# Changing a minibinder against an ESAT-6-like protein

The target is an ESAT-6-like protein from Nocardiaceae.

Target sequence: MASYRVDTDQILALVAKARLIGQQIEQRIADVEHEVADLHIEWQGSAAEAHRAKHDTWQREMQDMKSALADLETAARAARARYLANVEHNKGMWP

Starting binder: MKAIKYVKEMRKALEKLMDEFKELHEEEDKKEKKKGSPEEDPDEDEKEEAKKNSKKIKRIIKRLKEIYQEVEELFKEFDKVTKKKKNH

Here is the predicted structure of the unmutated complex.
């Protein structure tokens, strides 16, 4: 019985902190994307093909990070919603 | 569970990005500090562009490090919850 309450409080605190940190990460990712878009590097000859590959890699890794963050935020929201629904069901309807 | 997977995916992407931009910074640093042949000294436009790029790349690396620190904080938070607490 006491372990249930500890796990419950820890889950809610984790979800809240994850959402806060995730919002900060999202803002920083946007800043990085802007800085990368402003980056101008000239590549010549066969180096132009290597530059395209590097740029594609940067875009892929940035997109992977954004997708993982979006999935994390979705999972956190769903976990919080499930927990709150269970608490109200089990505890009656009261705070 | 799934949350830790996503945090690990973010960390992996960040480490790769930091490596890519560190390599790019080294390349631009070479262009900025190039003191090759004296008869090619007139390439001031290339040196000036490399100087601008080097500064921008440094800023990108700094921002990636800031994201990495926040991702590590996230990982520690999930690690706390998944670890079993020993009973007394």
């Amino acid at each position: 019985m006491a372990s249930y309450r500890v796990d419950t409080d820890q889950i809610l605190a984790l979800v809240a902190k994850a959402r806060l940190i995730g919002q900060q990460i999202e803002q920083r990712i946007a800043d990085v994307e802007h800085e990368v878009a402003d980056l101008h590097i000239e590549w010549q000859g066969s180096a132009a093909e290597a530059h395209r590959a590097k740029h594609d890699t940067w875009q892929r890794e940035m997109q992977d990070m954004k997708s993982a963050l979006a999935d994390l935020e979705t999972a956190a929201r769903a976990a919080r919603a499930r927990y709150l629904a269970n608490v109200e069901h089990n505890k009656g309807m009261w705070p | 569970m799934k949350a830790i997977k996503y945090v690990k995916e973010m960390r992996k992407a960040l480490e790769k990005l930091m490596d890519e931009f560190k390599e790019l910074h080294e390349e631009e640093d070479k262009k900025e500090k190039k003191k090759g042949s004296p008869e090619e000294d007139p390439d001031e436009d290339e040196k000036e562009e490399a100087k601008k790029n080097s500064k921008k790349i440094k800023r990108i690396i700094k921002r990636l490090k800031e994201i990495y620190q926040e991702v590590e904080e996230l990982f520690k938070e999930f690690d706390k919850v998944t670890k079993k607490k020993k009973n007394h």

Every structure and outcome here is a computed prediction, with no laboratory measurement behind it.

## Round 1

Does K16→Q/E28→Q/E73→R improve predicted binding, or is it a liability?

It's a severe liability, and the starting design remains the running best. In that design, binder K16 and E28, on helix 1, meet target E61 and I41 respectively, while E73, on helix 2, meets target K17 and I21. The changes remove the charge pairing with E61 and put a positive charge where K17 had a negative partner. Either could hurt, but the variant has no reliable pose and no single change can be blamed.

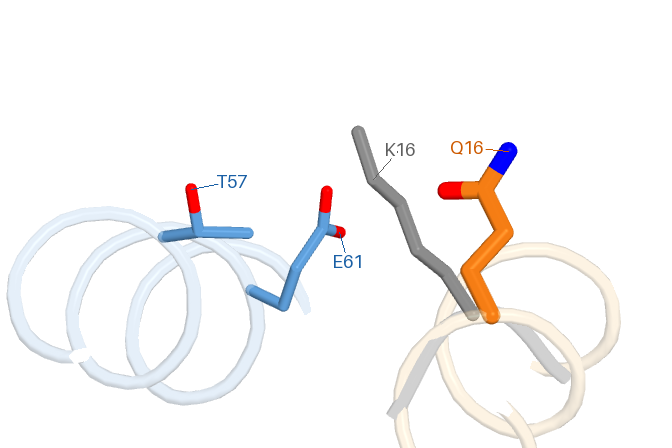
K16→Q near target T57 and E61, with the variant laid onto the earlier pose; close-ups show old side chains in gray, new ones in orange and target residues in blue. Each close-up shows one of several predicted models, with close polar atoms joined by dashes; the text follows the consensus of the predictions, so the two can differ.

## Round 2

Would you expect E9→D to loosen the binder's modelled hold on the target?

No, the hold is about the same, and E9 stays. This helix 1 residue only grazes target A68, as does the shorter aspartate, so there is probably little to gain or lose.

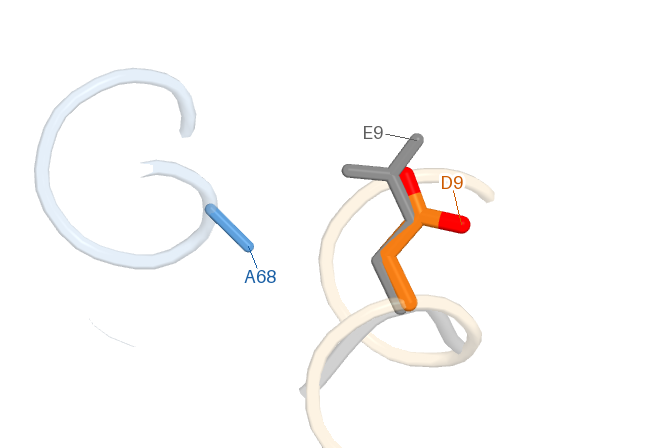
E9→D beside target A68.

## Round 3

Is the R59→H variant predicted to outperform the running best at binding?

No, they perform alike, and R59 is kept. On helix 2, the arginine forms a salt bridge with target E35. Histidine still lies against E35 and hydrogen-bonds to it, which apparently serves about as well.

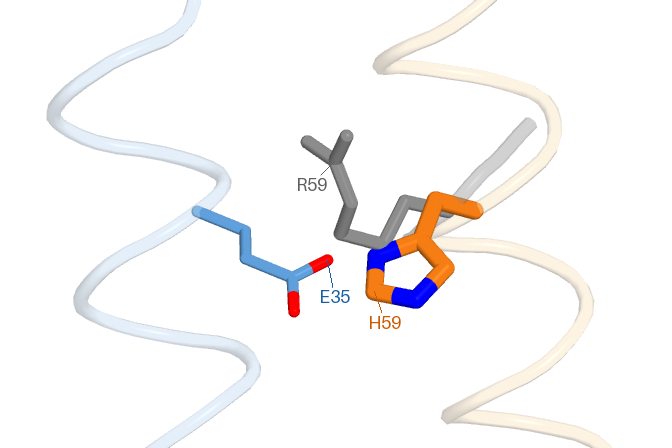
R59→H beside target E35.

## Round 4

Does L17→F improve computed binding, or is it a liability?

It's a liability and is dropped. Binder L17, on helix 1, rests against target W58, E61 and M62. Phenylalanine keeps these neighbours and adds M65, while binder M10 reaches target A68. However, binder E20 now sits near the like-charged target E61. The larger ring may fit awkwardly despite touching more of the target.

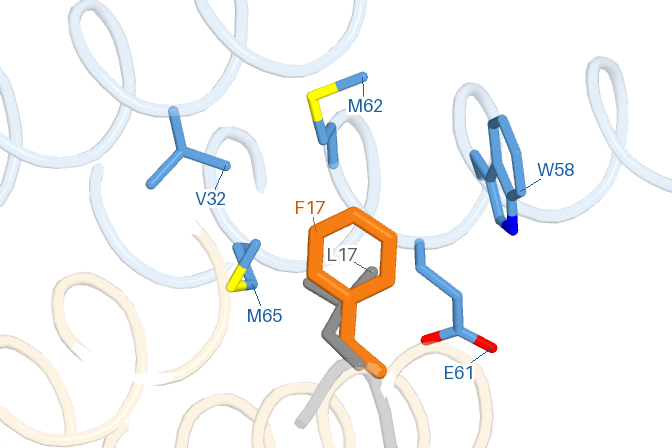
L17→F among target V32, W58, E61, M62 and M65.

## Round 5

Would you expect V81→N to loosen the predicted hold?

No, it is essentially unchanged, and V81 stays. Near the end of helix 2, valine and asparagine both touch target L14. Tolerance of a polar amide suggests that this site does not depend on being hydrophobic.

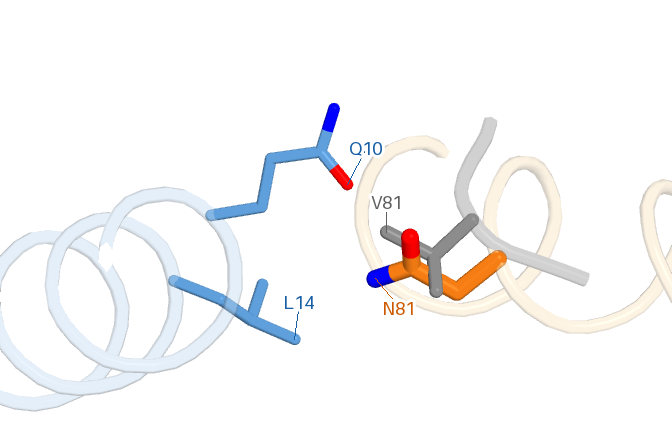
V81→N near target Q10 and L14.

## Round 6

Does the I60→M variant outperform the running best in modelled binding?

No, it underperforms badly and is discarded. Binder I60, on helix 2, sits against target E35 and V36, and with methionine the complex cannot be placed with confidence. Both residues are hydrophobic, so the site may need isoleucine's compact, branched shape.

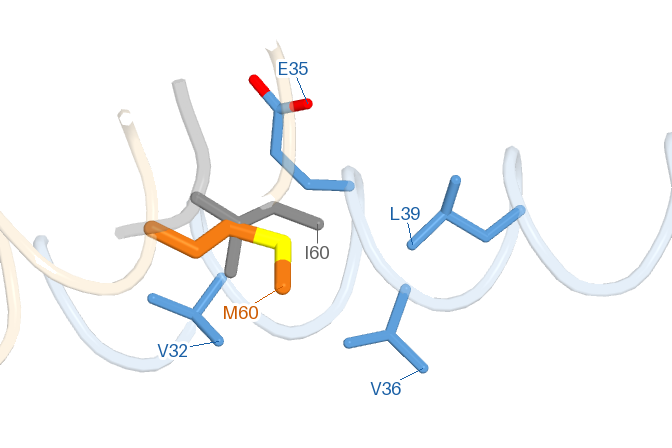
I60→M among target V32, E35, V36 and L39.

## Round 7

Does K16→F/L74→F/F78→Y improve predicted binding, or is it a liability?

It's a major liability, and none of it is kept. On helix 2, binder L74 contacts target A18, I21 and L72, and F78 contacts L14, A18 and L72. Extra bulk and a hydroxyl could disrupt this nonpolar patch, while F16 cannot form lysine's salt bridge with target E61. No dependable pose emerges, and the effects cannot be separated.

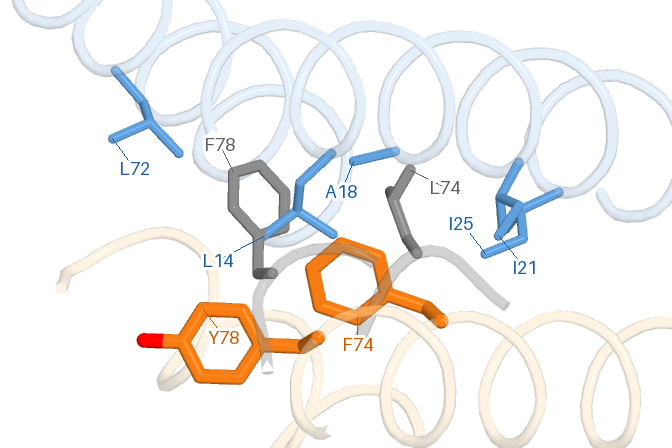
L74→F and F78→Y among target L14, A18, I21, I25 and L72.

## Round 8

Would you expect I67→K to loosen the computed hold?

Yes, it loosens sharply, so I67 stays. This helix 2 isoleucine nestles against target R28 and I29. Lysine would bring a positive charge next to both an arginine and a hydrophobic side chain, a plausible reason why no convincing bound arrangement is found.

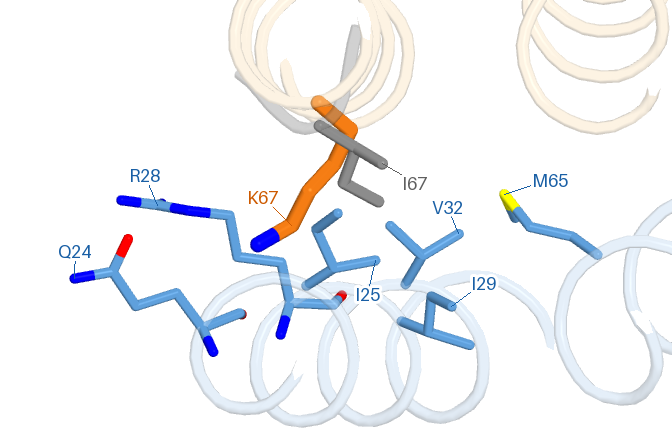
I67→K, laid onto the earlier pose, among target Q24, I25, R28, I29, V32 and M65.

## Round 9

Is the E23→Q variant predicted to outperform the running best?

No, they perform alike, and E23 is retained. On helix 1, the glutamate forms a salt bridge with target K54, whereas glutamine finds no lasting partner. Elsewhere, binder M10 picks up target A68. The bridge appears dispensable, perhaps because binder E20 also pairs with K54.

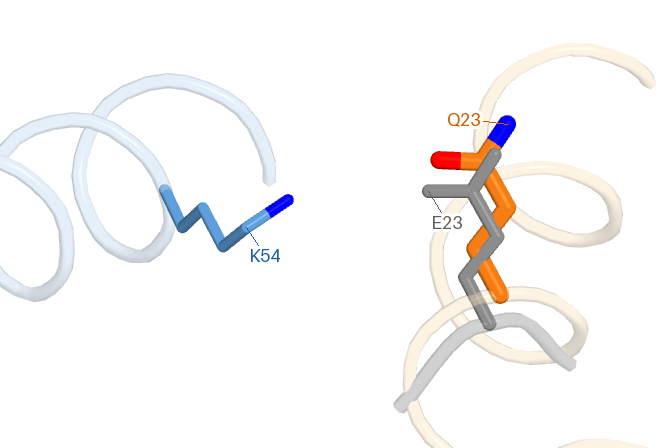
E23→Q near target K54.

## Round 10

Does E23→D/L24→K/E73→D improve modelled binding, or is it a liability?

It's a serious liability and is rejected. The aspartates shorten the acids that pair with target K54 and K17. Binder L24, on helix 1, lies against target I41, W43 and W58, a hydrophobic cluster that should suit lysine poorly. That makes L24→K a suspect, but it is not tested alone and the variant gives no trustworthy pose.

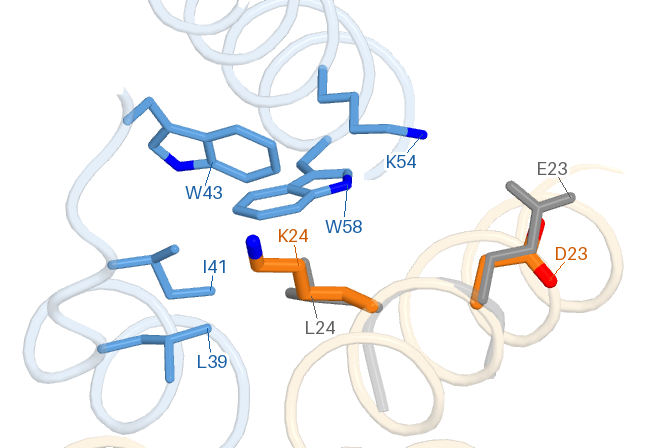
L24→K and E23→D, laid onto the earlier pose, near target L39, I41, W43, K54 and W58.

## Round 11

Would you expect M10→F to loosen the predicted hold?

No, it tightens it, and this variant becomes the running best. On helix 1, methionine leans on target L69. Phenylalanine keeps L69 and also reaches I25, I29, M65 and A68, apparently filling a hydrophobic hollow between the target's helices. The gain comes even though binder K16 loses its salt bridge with target E61 and binder L17 loses touch with M62.

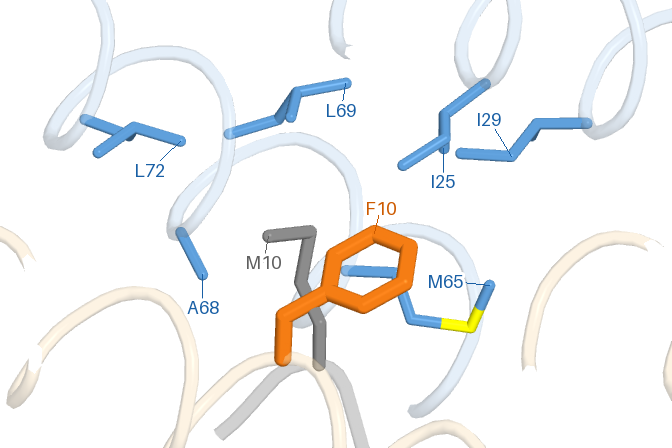
M10→F among target I25, I29, M65, A68, L69 and L72.

## Round 12

Does the L17→I variant outperform the running best in computed binding?

No, it underperforms by a wide margin, and L17 stays. The leucine touches target W58 and E61, while isoleucine touches E61 and M62 and gives up W58. Binder E20 loses its bridge to target K54 and ends up near E61, and binder L24 and E28 both lose target I41. Together with round 4, this suggests that leucine's particular shape helps seat this stretch of helix 1.

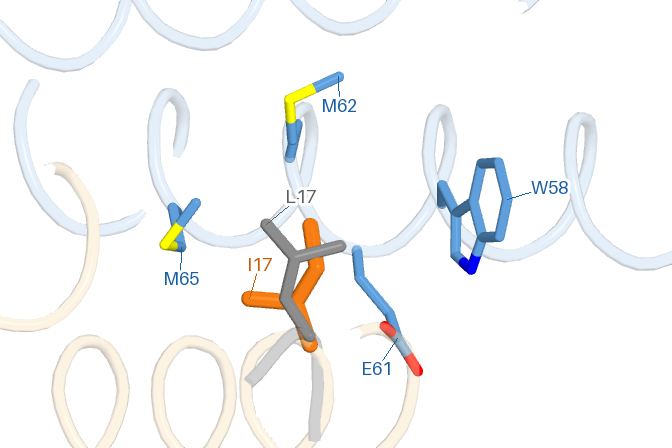
L17→I among target W58, E61, M62 and M65.

## Round 13

Does H88→N improve predicted binding, or is it a liability?

Neither; it's neutral and is not adopted. At the binder's looped tip, neither residue keeps up a contact with the target in this comparison. Farther away, binder E28 loses target I41 and N53 loses its hydrogen bond to the backbone of target H40, at no evident cost.

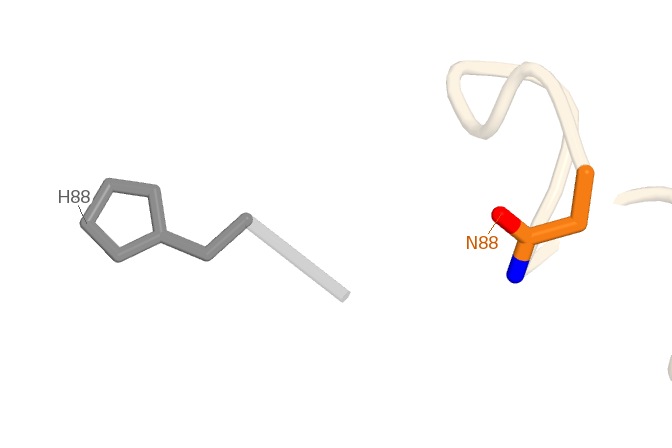
H88→N, with the old binder laid onto the new pose and no target residue close enough to draw.

## Round 14

Would you expect E77→V to loosen the modelled hold?

No, it tightens it, and V77 joins F10 in the running best. On helix 2, the glutamate touches target K17, though it no longer forms the salt bridge it had at the start. Valine keeps K17 and adds L14 and A18, and binder K80 also settles against L14. A small hydrophobic residue seems better matched to this largely nonpolar surface.

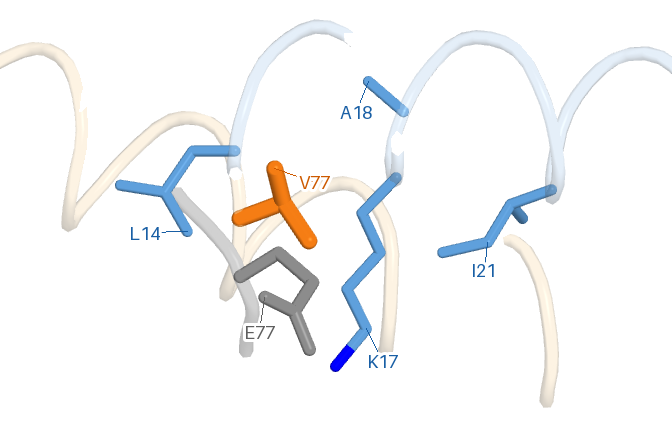
E77→V among target L14, K17, A18 and I21.

## Round 15

Is the V81→I variant predicted to outperform the running best?

No, they perform alike, and V81 stays. Isoleucine keeps target L14 and extends to V15 without a clear benefit. As with asparagine in round 5, the position looks permissive.

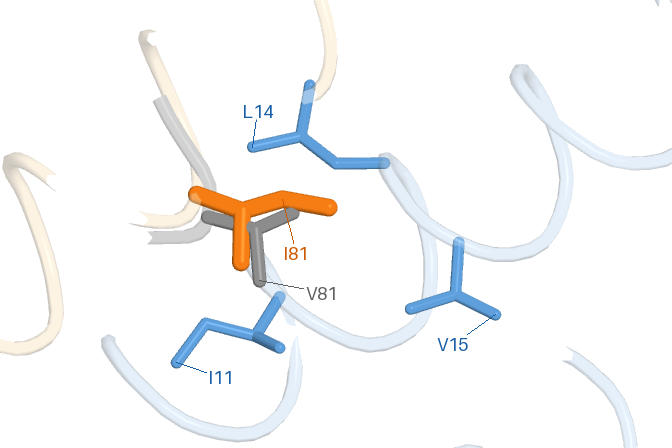
V81→I near target I11, L14 and V15.

## Round 16

Does A13→T/K52→H/K84→I improve computed binding, or is it a liability?

It improves binding, and all three changes are carried forward. On helix 1, A13 only brushes target E61, D64 and M65, whereas threonine sits firmly against E61 and M65. On helix 2, I84 gives up lysine's hydrogen bond to target Q10, keeps touching Q10 and I11, and adds D7. Position 52 has no persistent target contact before or after.

Binder E20 also gains a hydrogen bond to target W58 while losing T57, and binder Y6 loses target L72. Closer packing at 13 or 84 could explain the gain, but neither change is isolated.

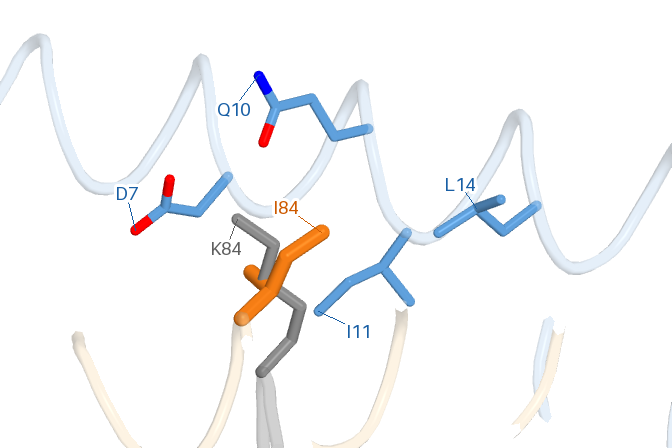
K84→I near target D7, Q10, I11 and L14.

## Round 17

Would you expect L17→D/E70→D/T82→Y to loosen the predicted hold?

Yes, it loosens, and the running best stands. Binder D17 retains leucine's contact with target W58, reaches K54 and hydrogen-bonds to H51. On helix 2, D70 keeps target I25 and the salt bridge to R28, and adds a hydrogen bond to Q24. Neither residue at 82 engages the target steadily.

The pose also shifts. Binder F10 trades target M65 for W58, Y6 trades D71 for D64, V7 loses L72, and E9 approaches the like-charged E61. The new hydrogen bonds apparently do not compensate. Replacing L17 is a plausible cause, given earlier rounds, but the changes are only tested together.

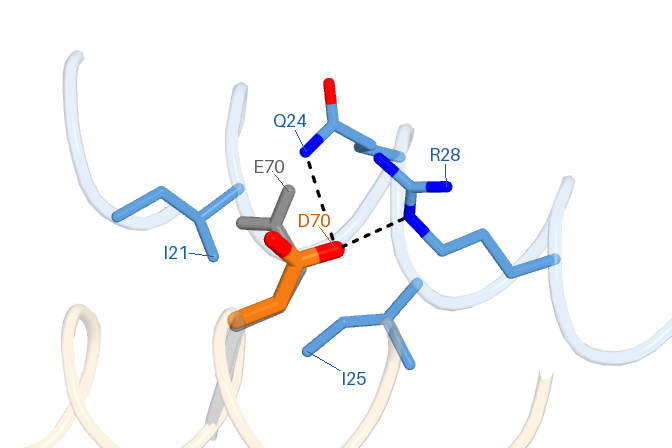
E70→D near target I21, Q24, I25 and R28, with the old binder laid onto the new pose.

## The final design

The best design overall comes from round 16 and carries M10→F/A13→T/K52→H/E77→V/K84→I. It is predicted to bind far better than the start, with a confidently modelled interface.

Final binder: MKAIKYVKEFRKTLEKLMDEFKELHEEEDKKEKKKGSPEEDPDEDEKEEAKHNSKKIKRIIKRLKEIYQEVEELFKVFDKVTKIKKNH

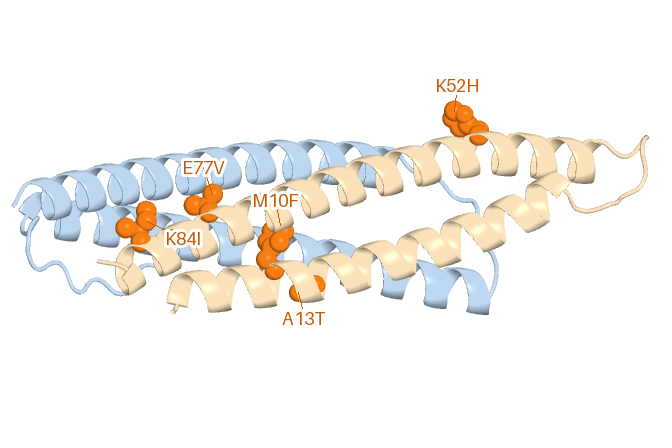
The whole final complex, with the target in pale blue, the binder in pale orange and side chains that differ from the start as orange spheres.

## What this target wants from a binder

The predictions favor two helices presenting well-fitted hydrophobic side chains. On binder helix 1, that means phenylalanine at 10 for the hollow around target I25, I29, M65 and L69, and leucine at 17 against W58. On helix 2, they favor isoleucine at 60 against target V36, isoleucine at 67 against I29, and valine at 77 beside L14. Binder F21, L24, L74 and F78 extend the nonpolar face, though none is changed alone. T13 and I84 are supported only as part of a combination.

Polar contacts run alongside: binder R59 and R63 pair with target E35, R63 also with D31, and E66 and E70 with R28. Histidine can stand in at 59, and the bridge from E23 appears optional. Positions 9, 81 and 88 tolerate the changes tried.

The predictions argue against a positive charge at 67 and against reshaping 17 or 60, even with another hydrophobic residue. Extra contacts alone are a poor guide: phenylalanine touches more of the target at both 10 and 17, yet improves predicted binding only at 10.